Substitutions in a minibinder against a thioredoxin family protein

The target was a thioredoxin family protein from Euryarchaeota.

Target sequence: MAIKVINFYQEGCMGCEEQAPILHEVEQNLGITIEEIDAVKNPHYIKEYNLRVTPTTLVIEDDRVRERMEGLVHREDLETAIRRHLPRPLPG

Starting binder sequence: SDEDEDLEELEEMLRRFQDALEDLDEDNIPEKHREKYYEAVRRLRERLRRLRRGGRDEDEIEDLFFIINFYYNEVREMKRHGGRLAYLLLRRR

Modelled complex:
């Protein structure tokens, strides 16, 4: 079963600007795709996931939130959280 | 009616968000980011005006409630913590 990683952002959010390049680096290092969704333009997600701040990064498996990271997350922490839910560590 | 009370509550919430945003200074938020939040206020005010004319979209009322509250909470946190990176790091735990 595949996991889904979603980063919720909004325009004007300072932490979101800092988070974006980190997301791209993690995508490359882990070989995954991180969806980036504007929370304000998709408010049903604010309700569904009880979003309180941007950026917020969720790891979702089987429609359940396995990791919830609110605020700016540094590369190593984000990679560690995602790796917990990958089938096995990537080589390298 | 209940919808009129909801609209009045939303307008009050939007006013509070706008007031809180205007209370921020350069140490709280850089000007370019503040301008984006002012643009959000204008867009939200227009959505409220449309609701007042049509007045029957309960999903839109609920959406605006979550959106405005979300913005207000963010602005309040910016004021409380300023723009310090420590605030962002403390929140991600």

All structures and outcomes here are predictions, with no measured affinities behind them.

The first mutant carried Arg92Thr, at a binder loop residue that formed a salt bridge with target Asp77. Predicted binding was essentially unchanged. Thr92 only grazed target His74, so the lost charge pair seemed dispensable. The starting design remained the baseline.

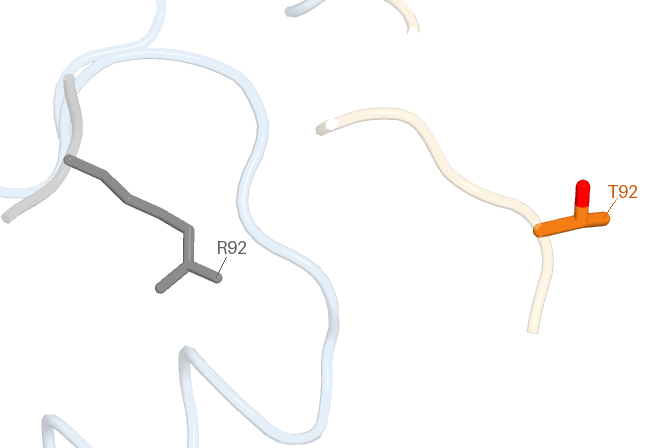
Arg92Thr, with the old binder laid onto the new pose and no target residue near enough to draw; close-ups show old side chains in gray, new ones in orange and target residues in blue. Dashes in these pictures mark polar contacts in a single prediction; the discussion ignores those that don't recur across predictions.

The next mutant combined His33Asn in helix 2 with Glu74Asn in helix 3. His33 had hydrogen-bonded to the backbone of target Gly12 and rested against Met14 and Glu17, while Glu74 had hydrogen-bonded to target Gln10 and Thr54. Predicted affinity rose sharply, and this mutant became the baseline. Asn33 kept the Gly12 bond and the Met14 contact and added a hydrogen bond to Glu17. Asn74 bonded to Gln10 and the backbones of Arg52 and Thr54, and lay against Val53. Elsewhere, binder Lys32 paired with target Glu17, and binder Tyr37 reached Gln10. A short amide that both donates and accepts hydrogen bonds probably suited these exposed stretches of target backbone, though the gain could not be divided between the substitutions.

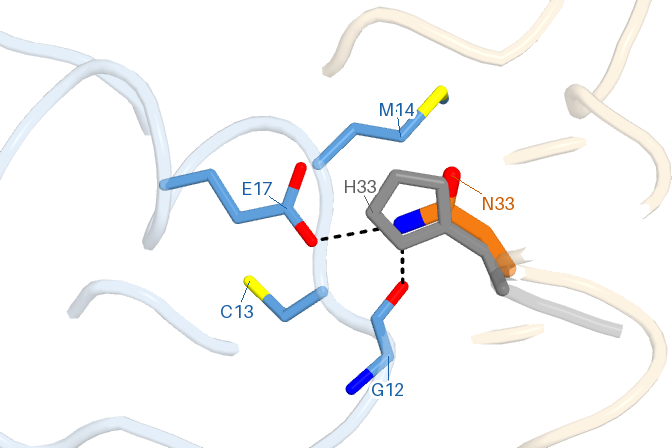
His33Asn with target Gly12, Cys13, Met14 and Glu17.

Lys36Val replaced a helix 2 residue that lay against target Gly12. The mutant ranked about level with the baseline and was not kept. Val36 touched both Glu11 and Gly12, while the salt bridge from binder Lys32 to Glu17 disappeared. Neither lysine's charge appeared essential.

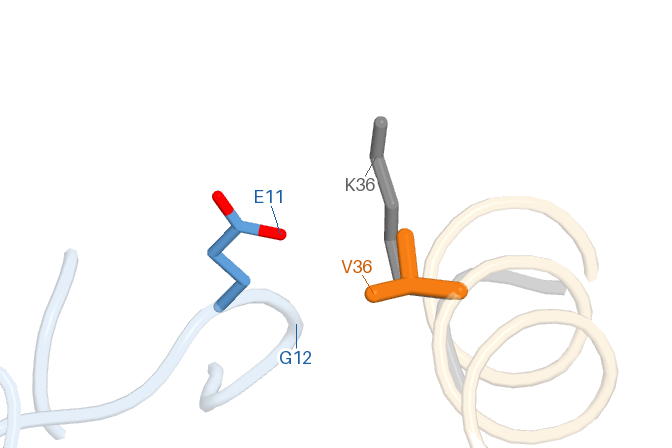
Lys36Val with target Glu11 and Gly12.

Phe70Asn altered a helix 3 residue nestled among target Ala39, Val40, Ile46, Leu51, Arg52, Val53 and Thr54. The modelled interface deteriorated severely, and the mutant was dropped. The binder could no longer be placed reliably on the target. A small polar amide probably could not replace nonpolar packing in this largely hydrophobic pocket, where burial would cost it its hydrogen bonds to water.

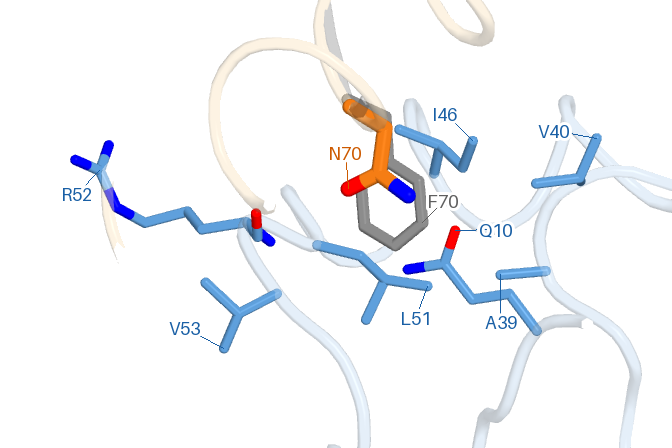
Phe70Asn laid onto the earlier pose, with target Gln10, Ala39, Val40, Ile46, Leu51, Arg52 and Val53.

Leu85Ala and Leu88Asn came together in the binder's C-terminal loop. Leu85 had touched target Val53 and Gly71, and Leu88 had no consistent partner. The modelled interaction was about as strong as before, so the baseline stood. Ala85 lost contact, while Asn88 hydrogen-bonded to the backbone of target Glu70. These changes may have offset each other, or both may have mattered little.

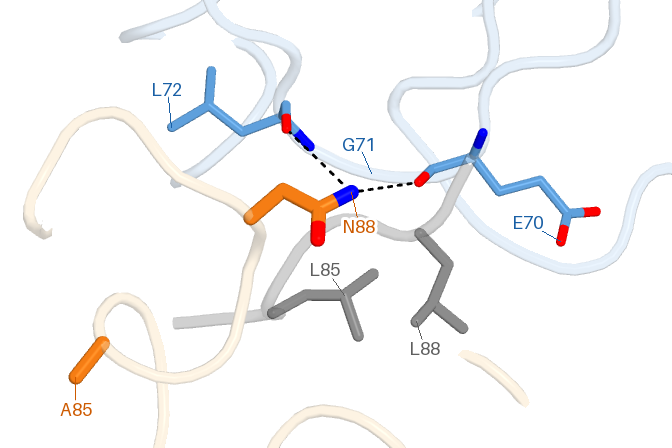
Leu85Ala and Leu88Asn, with the old binder laid onto the new pose, beside target Glu70, Gly71 and Leu72.

Asn28His changed a binder loop residue that just brushed target Met14. Predicted affinity held steady, and the substitution was left behind. His28 made the same marginal contact, suggesting that the position was too peripheral for the ring to help.

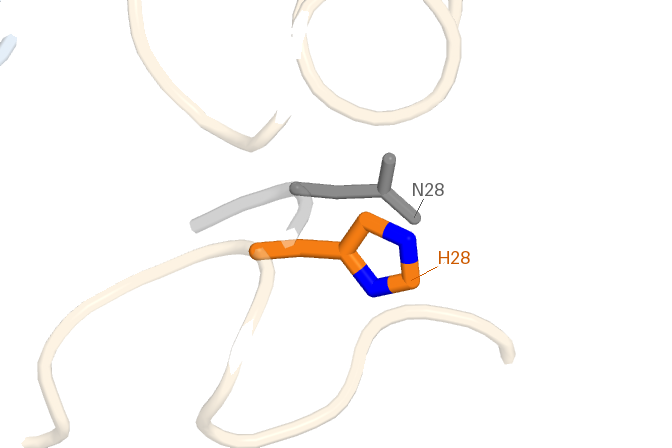
Asn28His, with no target residue near enough to draw.

Asp63Ala in helix 3 was paired with Ala86Leu in the C-terminal loop. Asp63 had rested on target Pro43, and Ala86 had skimmed target Glu70. There was no real shift in predicted binding, and neither substitution was retained. Ala63 hardly reached Pro43, whereas Leu86 settled against target Leu72. A small loss of packing may have been balanced by a small gain.

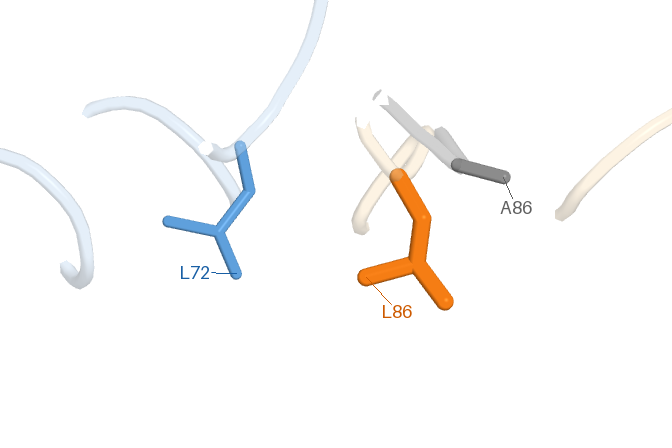
Ala86Leu with target Leu72.

Lys32Pro in helix 2 and Glu62Ala in helix 3 replaced residues that formed salt bridges with target Glu17 and Lys47, respectively. This mutant ranked much like the baseline, which stayed in place. Neither new residue held a contact with the target. The bridges probably contributed little, as is common for charge pairs exposed to water.

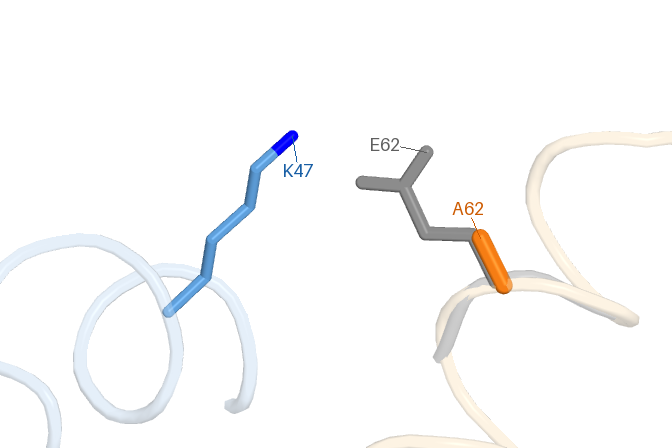
Glu62Ala with target Lys47.

Another mutant joined Asn33Leu to the loop substitution Arg84Tyr. Asn33 had hydrogen-bonded to target Glu17 and the Gly12 backbone and touched Met14, while Arg84 had paired with target Glu18. Predicted affinity fell steeply, and the mutant was discarded. The binder shifted, leaving Leu33 against Gly12 alone and Tyr84 against Met14. Binder Pro30, Lys32 and Lys36 lost contacts, although Tyr37, Asp63 and Phe66 gained ones to target Gln10, Lys47 and Asn50, respectively. Unlike histidine or asparagine, leucine has no side-chain group to bond with the Gly12 backbone. That may have loosened helix 2, but Arg84Tyr could also have been responsible.

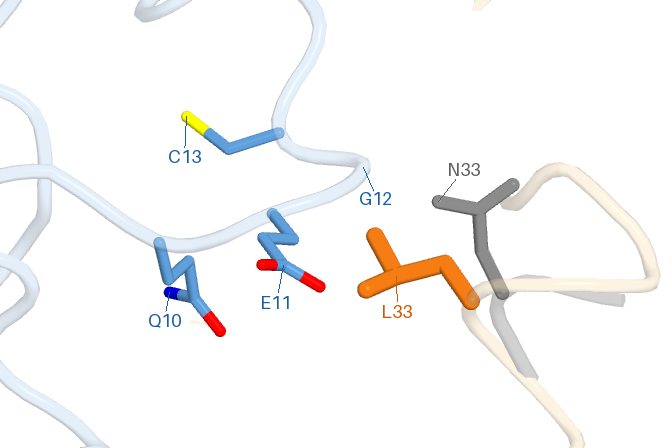
Asn33Leu, with the old binder laid onto the new pose, beside target Gln10, Glu11, Gly12 and Cys13.

Asn28Phe was tried with Asn73Phe in helix 3. The old residues had made only glancing contacts, with target Met14 and Arg52, respectively. The modelled interaction got weaker, and the baseline was retained. Phe28 still only brushed Met14, while Phe73 lay against Arg52 and Val53, and binder Tyr37 lost its contact with Gln10. The ring at 73 may have disturbed the neighbouring fit, but it was not tested alone, and the contacts gave no clear explanation.

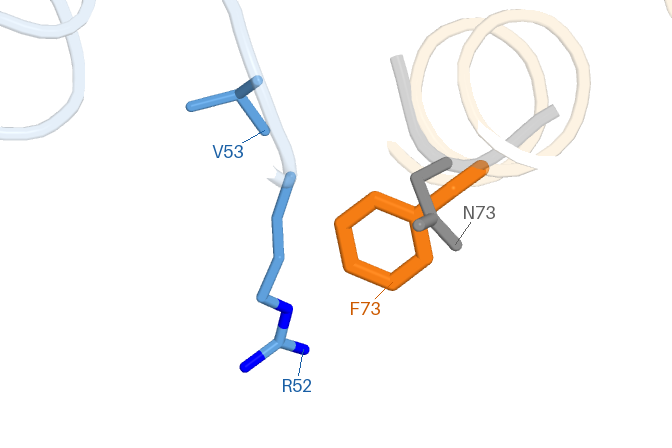
Asn73Phe with target Arg52 and Val53.

Pro30Ile changed a binder loop residue that sat against target Met14. Predicted binding stayed about the same, and the substitution was not adopted. Ile30 touched Met14 too, so either nonpolar side chain seemed adequate beside the methionine.

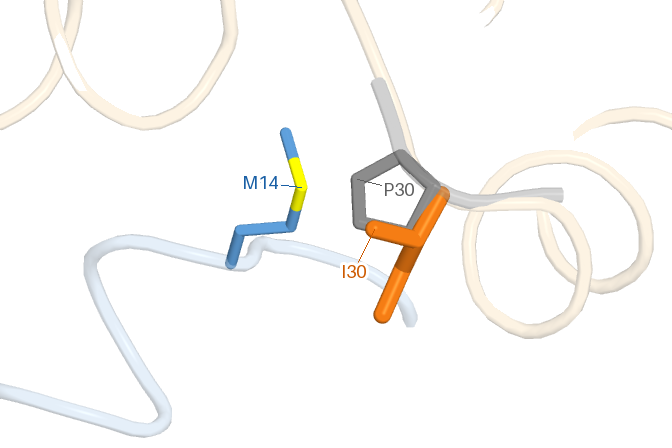
Pro30Ile with target Met14.

Phe70Gln was combined with Arg91Tyr. Phe70 occupied the pocket around target Val40, Ile46 and Leu51, whereas Arg91, in the C-terminal loop, had no lasting target contact. The mutant ranked far worse and was set aside. No dependable binding arrangement emerged. Arg91Tyr could not be excluded as a cause, but the resemblance to Phe70Asn pointed to a polar amide in the hydrophobic pocket.

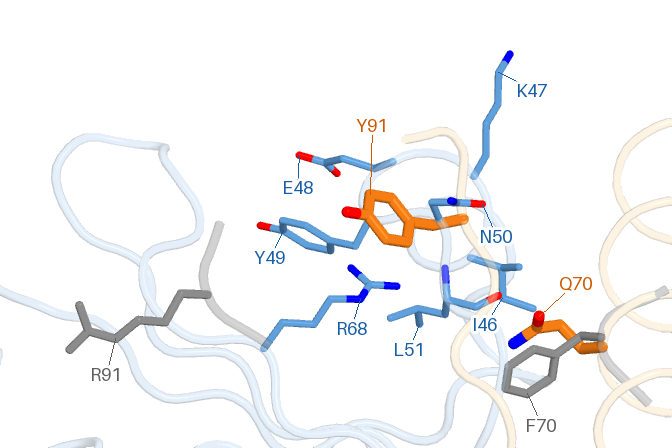
Phe70Gln and Arg91Tyr laid onto the earlier pose, with target Ile46, Lys47, Glu48, Tyr49, Asn50, Leu51 and Arg68.

Phe70Leu was then made alone, replacing the ring that reached from target Ala39 and Val40 across to Thr54. Predicted binding improved, and this mutant became the baseline. Leu70 kept the contacts with Ile46, Leu51, Arg52, Val53 and Thr54 but gave up Ala39 and Val40. Binder Ile67 now touched Val40, and both Tyr37 and Tyr71 gained interactions with Gln10, a hydrogen bond in the case of Tyr37. The Lys32 salt bridge and the bond from Asn74 to the target Arg52 backbone were lost. Leucine preserved the nonpolar character that both amides lacked, and its smaller size may have let its neighbours settle more closely.

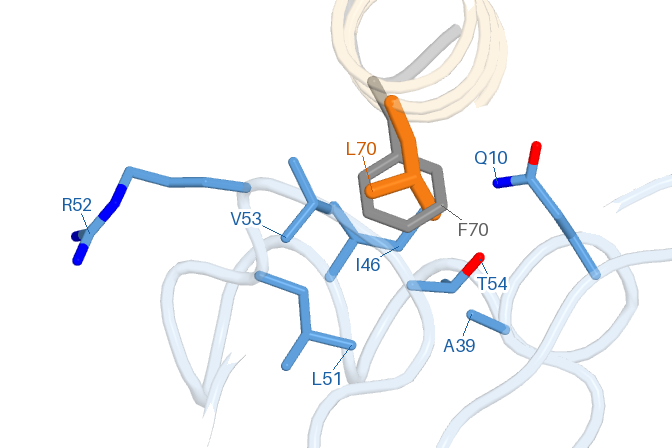
Phe70Leu with target Gln10, Ala39, Ile46, Leu51, Arg52, Val53 and Thr54.

Phe66Glu changed a helix 3 residue lying against target Ile46 and Lys47. The modelled interface neither improved nor deteriorated appreciably, and Phe66 was kept. Glu66 touched the same residues. This site was probably open enough to leave a carboxylate in water while the side chain's carbons supplied the packing.

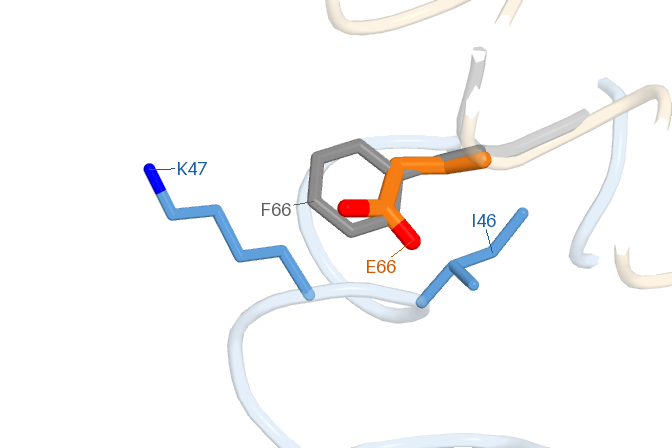
Phe66Glu with target Ile46 and Lys47.

Leu85Lys and Leu88Val altered the C-terminal loop. In this baseline, Leu85 grazed target Gly15 and Leu72, and Leu88 grazed Glu70 and Gly71. Predicted affinity scarcely moved, and the pair was not carried forward. Lys85 had no stable contact, while Val88 rested against Leu72. Again the loop seemed able to trade contacts with little consequence.

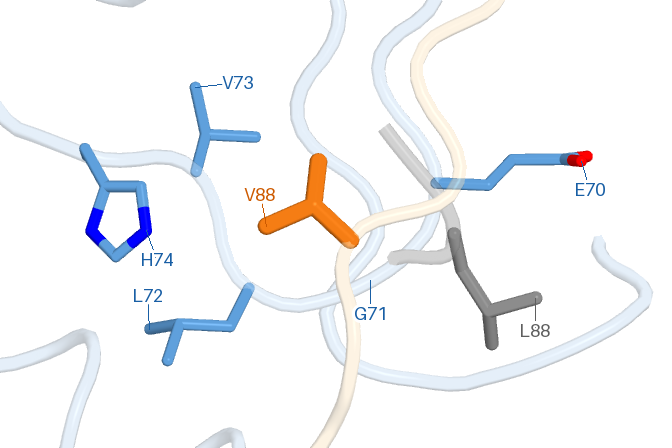
Leu88Val with target Glu70, Gly71, Leu72, Val73 and His74.

Asp25Ser in a binder loop was paired with Ala40Leu in helix 2. Neither old residue had a persistent target contact. Predicted binding was reduced, and the mutant was not kept. The new residues also stayed clear of the target, but binder Tyr37 lost its hydrogen bond and packing with Gln10, and Asn74 lost its packing there. Binder Arg43 gained a salt bridge to target Glu11, and Tyr71 bonded to that residue's backbone. The effect was presumably indirect, perhaps a larger side chain at 40 nudging the helices, though neither substitution was isolated.

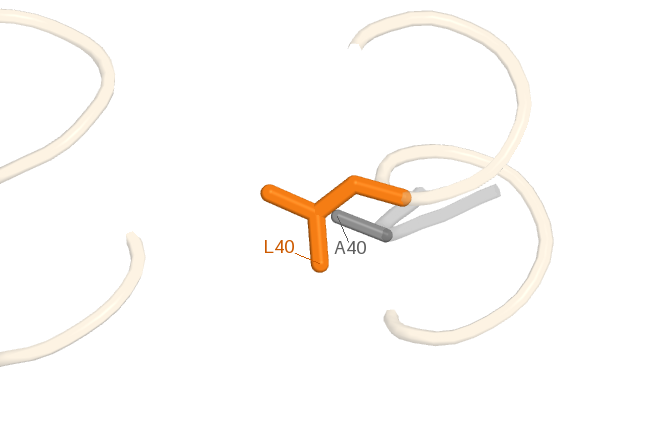
Ala40Leu, with no target residue near enough to draw.

The best design carried His33Asn, Glu74Asn and Phe70Leu. Its predicted binding was far better than that of the starting design, and its interface was modelled with confidence.

Final binder sequence: SDEDEDLEELEEMLRRFQDALEDLDEDNIPEKNREKYYEAVRRLRERLRRLRRGGRDEDEIEDLFFIINLYYNNVREMKRHGGRLAYLLLRRR

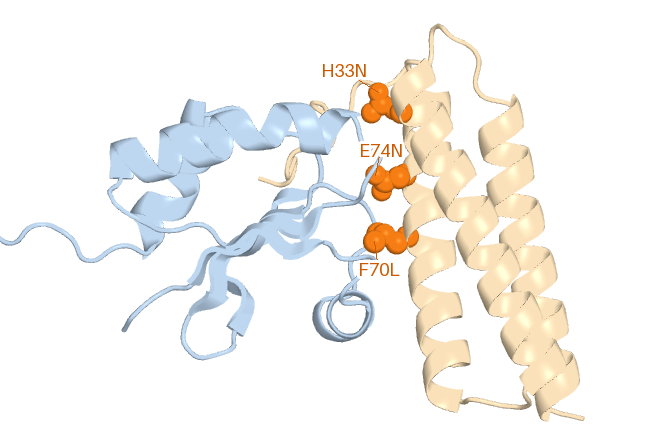
The final complex, with the target in pale blue, the binder in pale orange and side chains differing from the start as orange spheres.

The predictions favored a nonpolar anchor at binder position 70, in the pocket formed by target Ile46 and Leu51 through Thr54. Leucine did better there than phenylalanine, and both mutants with an amide there lost a reliable pose. On either side, the models favored small hydrogen-bonding residues, tested as a pair: Asn33 facing target Glu17 and the Gly12 backbone, and Asn74 facing Thr54 and Gln10. Binder Tyr37 and Tyr71 also met Gln10, Ile67 covered Val40 and Pro43, Asn73 bonded to the Arg52 backbone, and Ile29, Pro30 and Met78 supplied nonpolar contact with Met14.

Binder positions 30, 36 and 66, the salt bridges from 32, 62 and 92, and several C-terminal loop positions tolerated change without a predicted gain. The models argued most clearly against polar amides at 70. More tentatively, since each came with a second substitution, they disfavored removing hydrogen bonding at 33 and adding bulk at 40 or 73, the latter changes both coinciding with lost contacts to target Gln10.